# Substitutions in a minibinder against glycine cleavage system H protein

A tyrosine, set on a strand among acidic side chains and leucines, marked the site addressed here on glycine cleavage system H protein from Aquificota. An 89-residue minibinder faced this surface with its first and third helices.

Target sequence: MEFPEDLLYTREHTWARQEEDGRVVIGVTEFVQRELGEISYVELPPEGEKVSQMEVIGSVESLRGVTEIYSPLSGTVMEVNELLLDDPTVINDDPYGEGWIAVVELEDPSELDRLMDAWDYQALIERELEGFSLEDDEEE

Starting binder sequence: ERERERERERSRRSRRERMSKKQLLQRAKQYLKVLREYERGGTPEEIEKEKEFLELIEKMKENPEEYRDSLLALREKLYRYARERLAAQ

A model of the two together, with the target as the first chain:
């Protein structure tokens, strides 16, 4: 499983790629597409919508279930990937590239400090896959 | 200032409503596409399910919100059918 080092991540399995113009491209991670298998539908946020950090802005569906898309950052949705309306399996094939979901114009750049880098996200995923969650005492 | 905020909120709600209606119709079309991927024989049951989706899509062109529950009910039947097809292989 890959964890591109130029991205930031959330615990809800979304990624953010910072662009030079103050915009951020967002999508779901490879973990999501592996968990869902072949994706059958993507609910996209409307263009022009103002969103808040960690707000649910859409969803990804498959035969296995539905995963909500949480915005990693606050801002305005400037563009959405309309390819996903016709072929949602692009997320299965290229979740970090052609499978992008939305472009957000950042309202508050300081919110980037609350996101995980690839190393921290990889550690989270490895813990979940290897069952190390028992060490986190999550059932307390 | 407050009136501008209310106007912006109404505008955001209107955009969400339009996207929801467009997306509901697109959702129905995607579910029909999924059904066709799992159909192999053209059985009477498969033909009837496809007809249900086609009729629903036609109705949704006018009032997609009115048929939201019907669409979600068909989605559940579709996903159950597809899972059963995969398990029988």
């Amino acid at each position: 499983m890959e964890f591109p080092e130029d991205l930031l991540y959330t615990r809800e399995h979304t990624w953010a790629r910072q662009e030079e113009d103050g915009r951020v491209v967002i999508g779901v991670t490879e973990f999501v597409q592996r968990e869902l298998g072949e994706i059958s539908y993507v609910e996209l946020p409307p263009e022009g919508e103002k969103v808040s950090q960690m707000e649910v802005i859409g969803s990804v569906e498959s035969l296995r279930g539905v995963t909500e898309i949480y915005s990693p950052l606050s801002g305005t949705v400037m563009e959405v990937n309309e390819l996903l309306l016709d072929d949602p399996t692009v997320i299965n094939d290229d979740p970090y590239g052609e499978g992008w979901i939305a472009v957000v114009e950042l309202e508050d750049p300081s919110e980037l400090d609350r996101l995980m880098d690839a190393w921290d996200y990889q550690a989270l995923i490895e813990r979940e896959l290897e069952g190390f969650s028992l060490e986190d005492d999550e059932e307390e | 200032e407050r009136e501008r905020e209310r106007e912006r909120e109404r505008s955001r709600r209107s955009r969400r409503e339009r996207m929801s209606k467009k997306q509901l119709l697109q959702r129905a079309k995607q579910y029909l596409k999924v059904l066709r991927e799992y159909e192999r024989g053209g059985t009477p049951e498969e033909i009837e399910k496809e007809k249900e989706f086609l009729e629903l899509i036609e109705k949704m062109k006018e009032n997609p919100e009115e048929y939201r529950d019907s669409l979600l009910a068909l989605r559940e039947k579709l996903y159950r059918y597809a899972r059963e097809r995969l398990a029988a292989q």

All structures and binding effects described here were computed, and none was measured. Each design carried one binder substitution and was compared with the reference, the best design up to that point.

## 1. R to Q at position 83

Predicted binding was essentially unchanged by R to Q at position 83. On helix 3, both side chains hydrogen-bonded to the backbone of target L63, suggesting that a neutral donor sufficed. Elsewhere, binder Q30 traded packing on target Y41 for backbone hydrogen bonds to L85 and D86, and binder R16 lost its salt bridges. The starting design remained the reference.

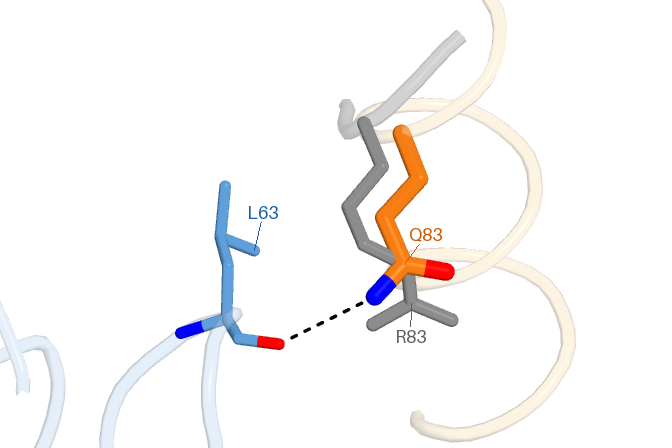
R to Q at binder position 83 near L63, with the old side chain gray, the new one orange and target residues blue. Only one of the repeated predictions is pictured each time, with dashes for its possible hydrogen bonds; the description keeps to bonds found in a majority of the models.

## 2. Y to N at position 79

With Y to N at position 79, the binder was expected to bind less avidly. The helix 3 tyrosine had hydrogen-bonded to target S40 and E61 and packed against S40, S62 and L63. The variant could not be placed reliably, perhaps because the small amide could not replace the ring's surface. Y79 was retained.

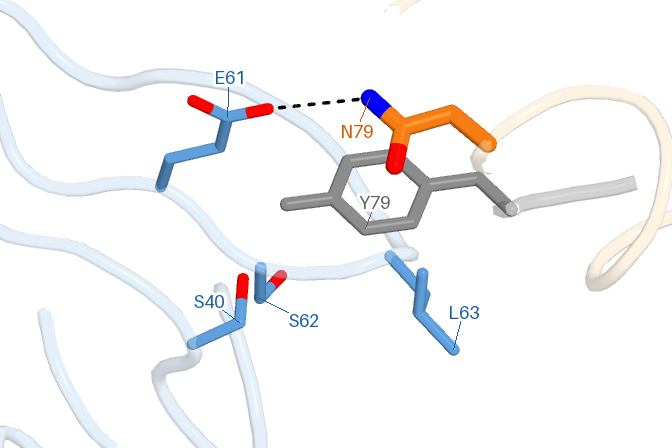
Y to N at binder position 79, with target S40, E61, S62 and L63.

## 3. Y to S at position 31

For Y to S at position 31, the modeled strength of binding fell. From helix 1, the tyrosine had hydrogen-bonded to target E61. Serine also carries a hydroxyl, but probably held it too far from the carboxylate. No dependable binding mode emerged, and Y31 stayed.

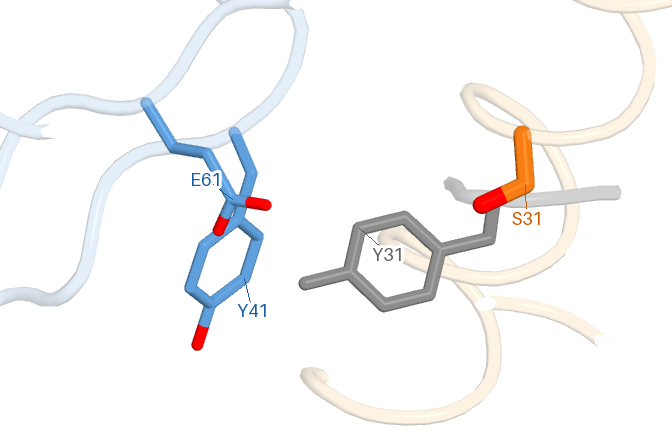
Y to S at binder position 31, with target Y41 and E61.

## 4. R to M at position 75

Substituting R to M at position 75 compromised predicted affinity. The helix 3 arginine had formed a salt bridge with target E61, which methionine, long but uncharged, cannot do. The variant's position on the target was uncertain, and the substitution was dropped.

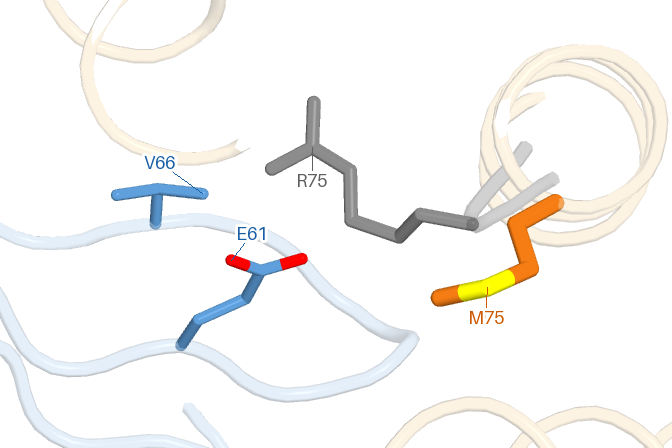
R to M at binder position 75, with target E61 and V66.

## 5. K to H at position 33

After K to H at position 33, computed binding stayed about level. The helix 1 lysine had hydrogen-bonded to the backbone of target D86, whereas histidine made no lasting contact. That bond therefore appeared dispensable, even with binder R16 and Y79 also losing contact with target E55 and S62, respectively. The reference kept K33.

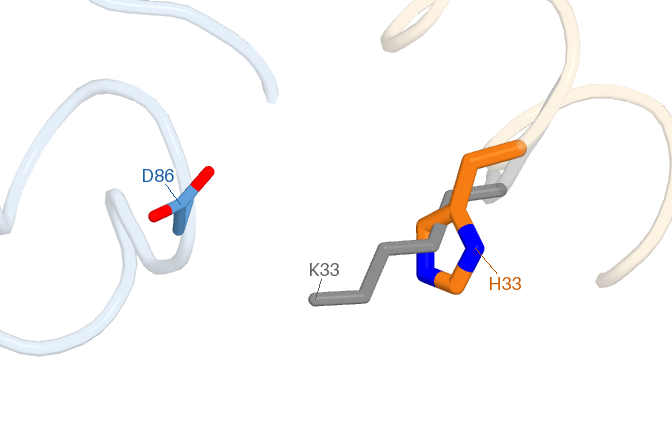
K to H at binder position 33, with target D86.

## 6. R to L at position 75

With R to L at position 75, the model indicated less avid binding. Like methionine, leucine removed the charge that had paired with target E61 and left the complex without a well-defined arrangement. The two results suggested that hydrophobic bulk could not replace this salt bridge, and R75 was kept.

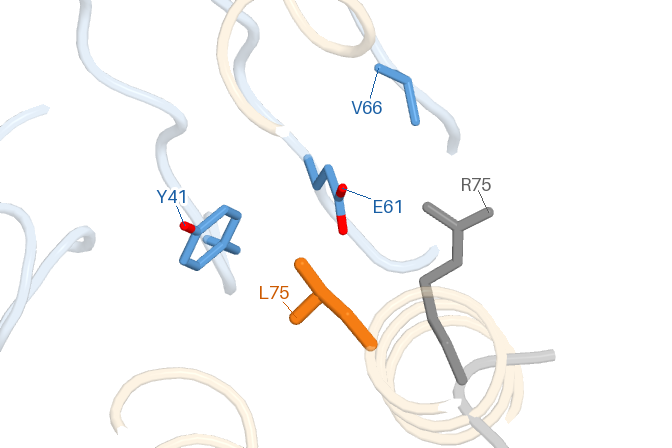
R to L at binder position 75, overlaid on the reference pose, with target Y41, E61 and V66.

## 7. R to E at position 27

Predicted binding strength declined for R to E at position 27. The helix 1 arginine had lain against target Y41 and formed a salt bridge with E61. Charge reversal probably turned that attraction into repulsion, although the variant was not placed well enough to show this. It was not carried forward.

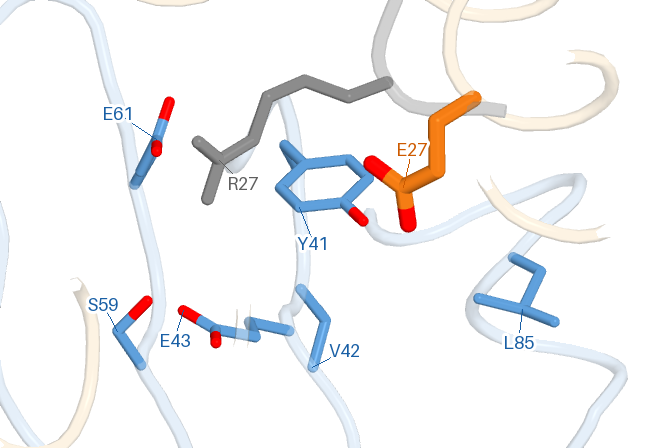
R to E at binder position 27, overlaid on the reference pose, with target Y41, V42, E43, S59, E61 and L85.

## 8. Q to A at position 23

The Q to A substitution at position 23 largely spared computed affinity. The helix 1 glutamine side chain had hydrogen-bonded to target Y41 and the L44 backbone, and packed against L44. Alanine preserved only the bond from its own backbone to Y41, and binder R16 lost its salt bridges to target E49 and E55. The contacts did not explain why so little changed. The reference stood.

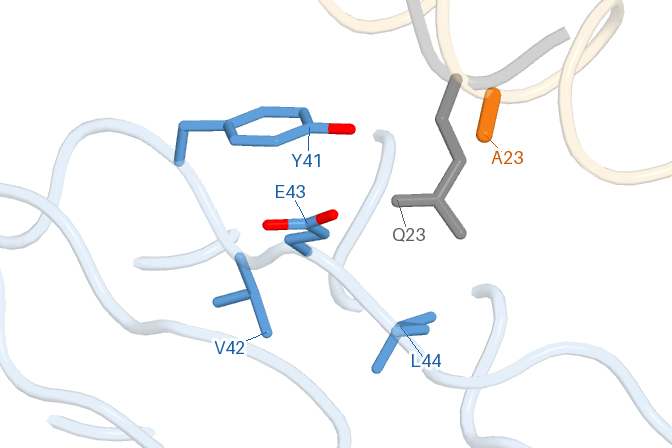
Q to A at binder position 23, with target Y41, V42, E43 and L44.

## 9. A to I at position 82

Relative to the reference, A to I at position 82 improved predicted binding. Both residues packed from helix 3 against target L63, but the larger isoleucine presumably covered this loop leucine more fully. Binder Y31 also gained packing on target E61, and binder Y38 a hydrogen bond to target E38, while the R16 salt bridge to E55 and Q30 packing on Y41 were lost. This design became the reference.

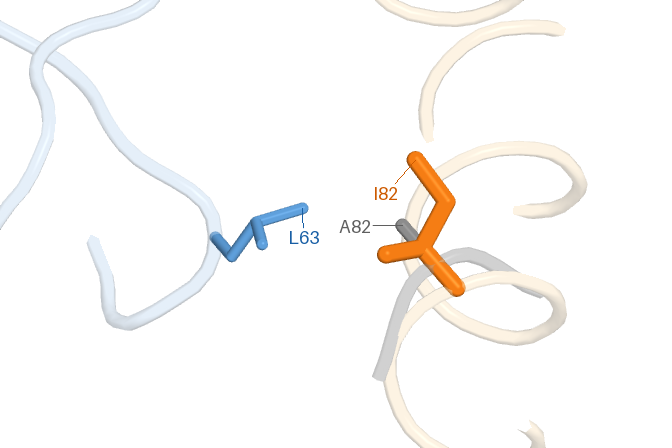
A to I at binder position 82, with target L63.

## 10. Q to N at position 26

With Q to N at position 26, the binder was expected to bind far less avidly. The helix 1 glutamine had packed against target L85 and hydrogen-bonded to its backbone and to D86. Asparagine only grazed Y41 and L85, and the binder shifted: its R8 and R12 met target Y70 and E68, while R16 and Q23 lost packing. A polar amide held closer to the helix may have fitted poorly beside L85. The substitution was discarded.

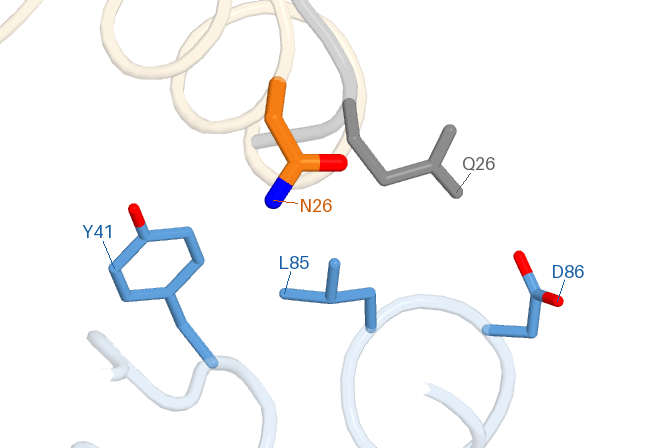
Q to N at binder position 26, with target Y41, L85 and D86.

## 11. Y to A at position 31

For Y to A at position 31, modeled binding weakened sharply. The tyrosine had by then both packed against and hydrogen-bonded to target E61, and without it no reliable complex was obtained. As with serine, a short side chain apparently could not span the gap. Y31 remained.

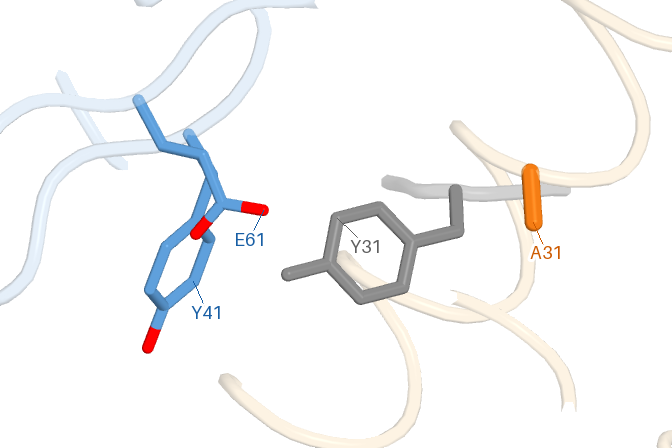
Y to A at binder position 31, with target Y41 and E61.

## 12. Q to A at position 26

Introducing Q to A at position 26 raised predicted affinity. Alanine gave up the glutamine's hydrogen bonds to target L85 and D86 and only brushed L85. Meanwhile, binder K22 packed against L85, Q30 bonded to the D86 backbone, and Y38 exchanged its bond to target E38 for packing on L63.

Lost hydrogen bonds alone therefore could not account for the asparagine result. A small nonpolar residue may have let neighbors settle without leaving an amide unpaired. This design, carrying A26 and I82, became the reference.

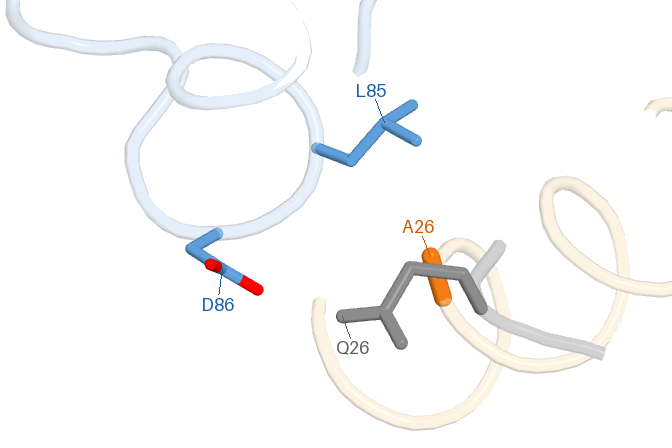
Q to A at binder position 26, with target L85 and D86.

## 13. Q to N at position 30

Computed binding deteriorated greatly after Q to N at position 30. The helix 1 glutamine had bonded to the backbone of target D86 and packed against P88. Asparagine instead engaged the S40 backbone and Y41, and the binder moved. Its R18 replaced R16 in pairing with target E49, and Q23 lost a hydrogen bond to Y41. The shorter amide probably could not reach D86, and Q30 was retained.

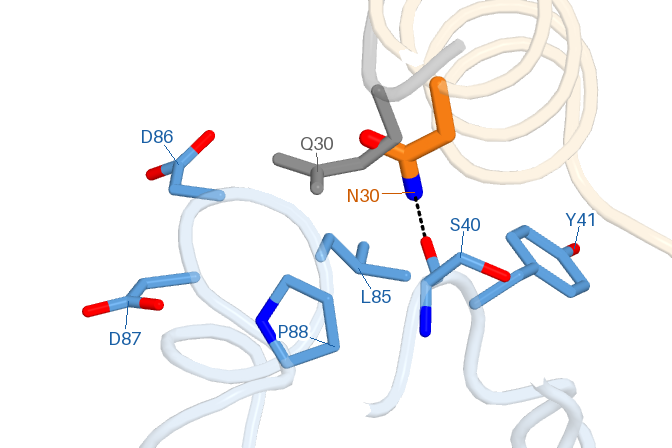
Q to N at binder position 30, with target S40, Y41, L85, D86, D87 and P88.

## 14. M to F at position 19

With M to F at position 19, more avid binding was predicted. The helix 1 methionine had only skimmed target P46, V80 and E82, whereas phenylalanine packed against these and L44. The broad ring appeared to fill a largely nonpolar patch, outweighing the loss of binder K22 packing on L85 and of Q23 hydrogen bonds to Y41. F19 joined A26 and I82 in the new reference.

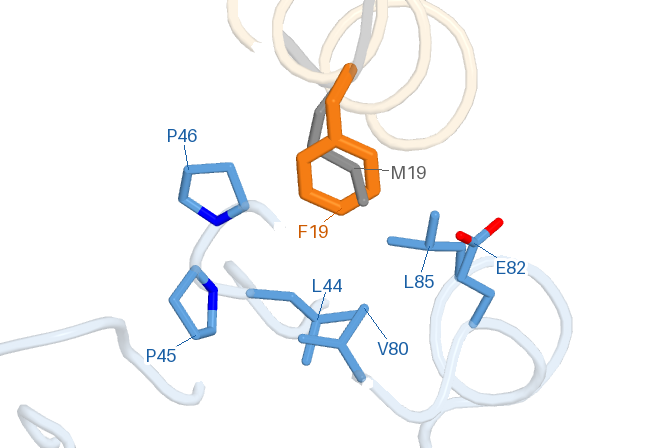
M to F at binder position 19, with target L44, P45, P46, V80, E82 and L85.

## 15. Q to H at position 30

Expected binding strength dropped steeply for Q to H at position 30. In this reference, glutamine bonded to the backbones of target L85 and D86 and rested against P88. The histidine variant had no trustworthy placement. Together with asparagine, it suggested that glutamine's reach and flexibility mattered beyond polarity alone. The reference was unchanged.

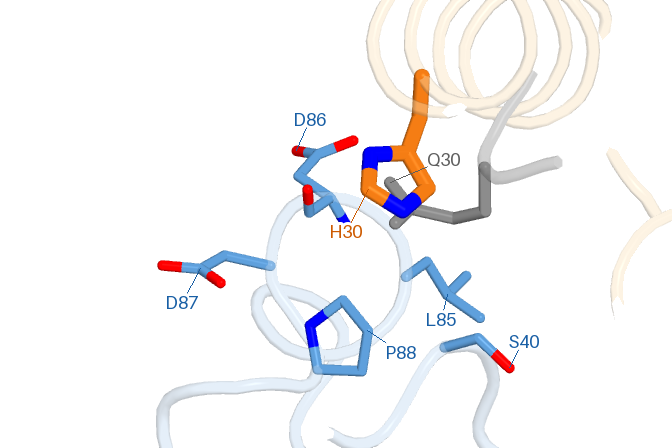
Q to H at binder position 30, overlaid on the reference pose, with target S40, L85, D86, D87 and P88.

## 16. Q to N at position 23

The Q to N substitution at position 23 severely reduced modeled affinity. Glutamine had hydrogen-bonded to target E43 and the L44 backbone, and packed against E43, L44 and L85. Asparagine made only glancing contact with Y41, L44 and L85, and binder F19 lost its packing on target E82.

Because alanine had been tolerated, shortening alone seemed an incomplete explanation. An unpaired amide may have been costly, or Q23 may have mattered more in this later reference. Q23 was kept.

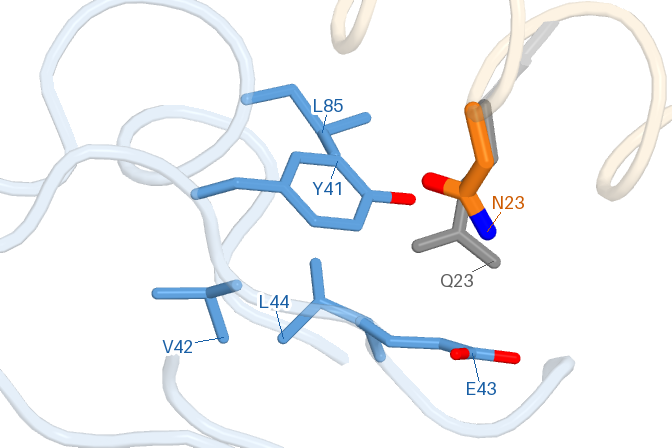
Q to N at binder position 23, with target Y41, V42, E43, L44 and L85.

## 17. Y to F at position 79

Predicted binding remained about the same after Y to F at position 79. Phenylalanine lost the hydrogen bonds to target S40 and E61 and the contact with S62, but still packed against E61 and L63. Binder K22 regained contact with target L85. Set beside the asparagine result, this suggested that the ring mattered more than its hydroxyl. The reference retained Y79.

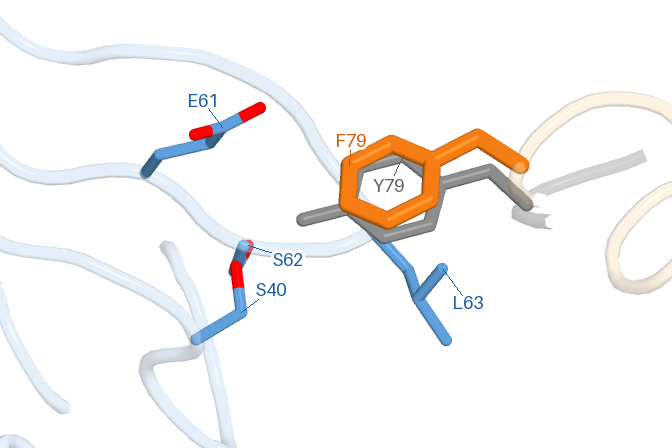
Y to F at binder position 79, with target S40, E61, S62 and L63.

## Final design and target preferences

Design 14 was the best overall, combining M to F at position 19, Q to A at position 26 and A to I at position 82. Its interface was modeled with confidence, and its predicted binding was far stronger than that of the starting design.

Final binder sequence: ERERERERERSRRSRRERFSKKQLLARAKQYLKVLREYERGGTPEEIEKEKEFLELIEKMKENPEEYRDSLLALREKLYRYIRERLAAQ

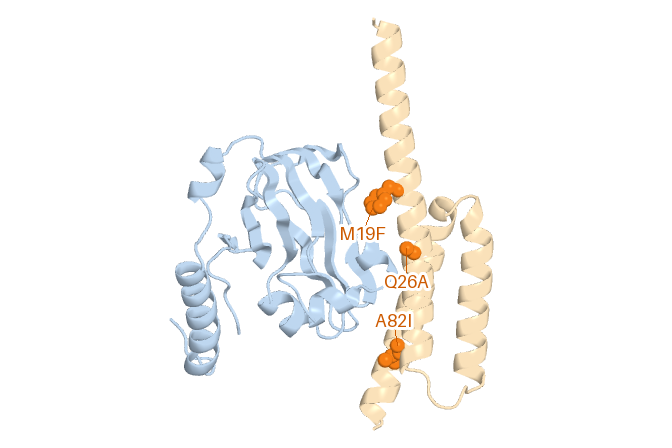
The final complex, with the target pale blue, the binder pale orange and side chains differing from the start as orange spheres.

The predictions favored surrounding target E61 with positive charge from binder R27 and R75, a tyrosine at position 31 and an aromatic ring at position 79. They also favored substantial hydrophobic side chains on either side: F19 over target L44, P46 and V80, and I82 against target L63. Near target L85 and D86, they preferred a small alanine at binder position 26 and a full-length glutamine at position 30. Glutamine also suited position 23, although alanine was tolerated in the starting design, as were histidine at 33 and glutamine at 83.

The models disfavored removing the charge at binder position 75 or reversing it at 27, replacing the rings at 31 or 79 with small residues, placing histidine at 30, and shortening glutamine to asparagine at 23, 26 or 30.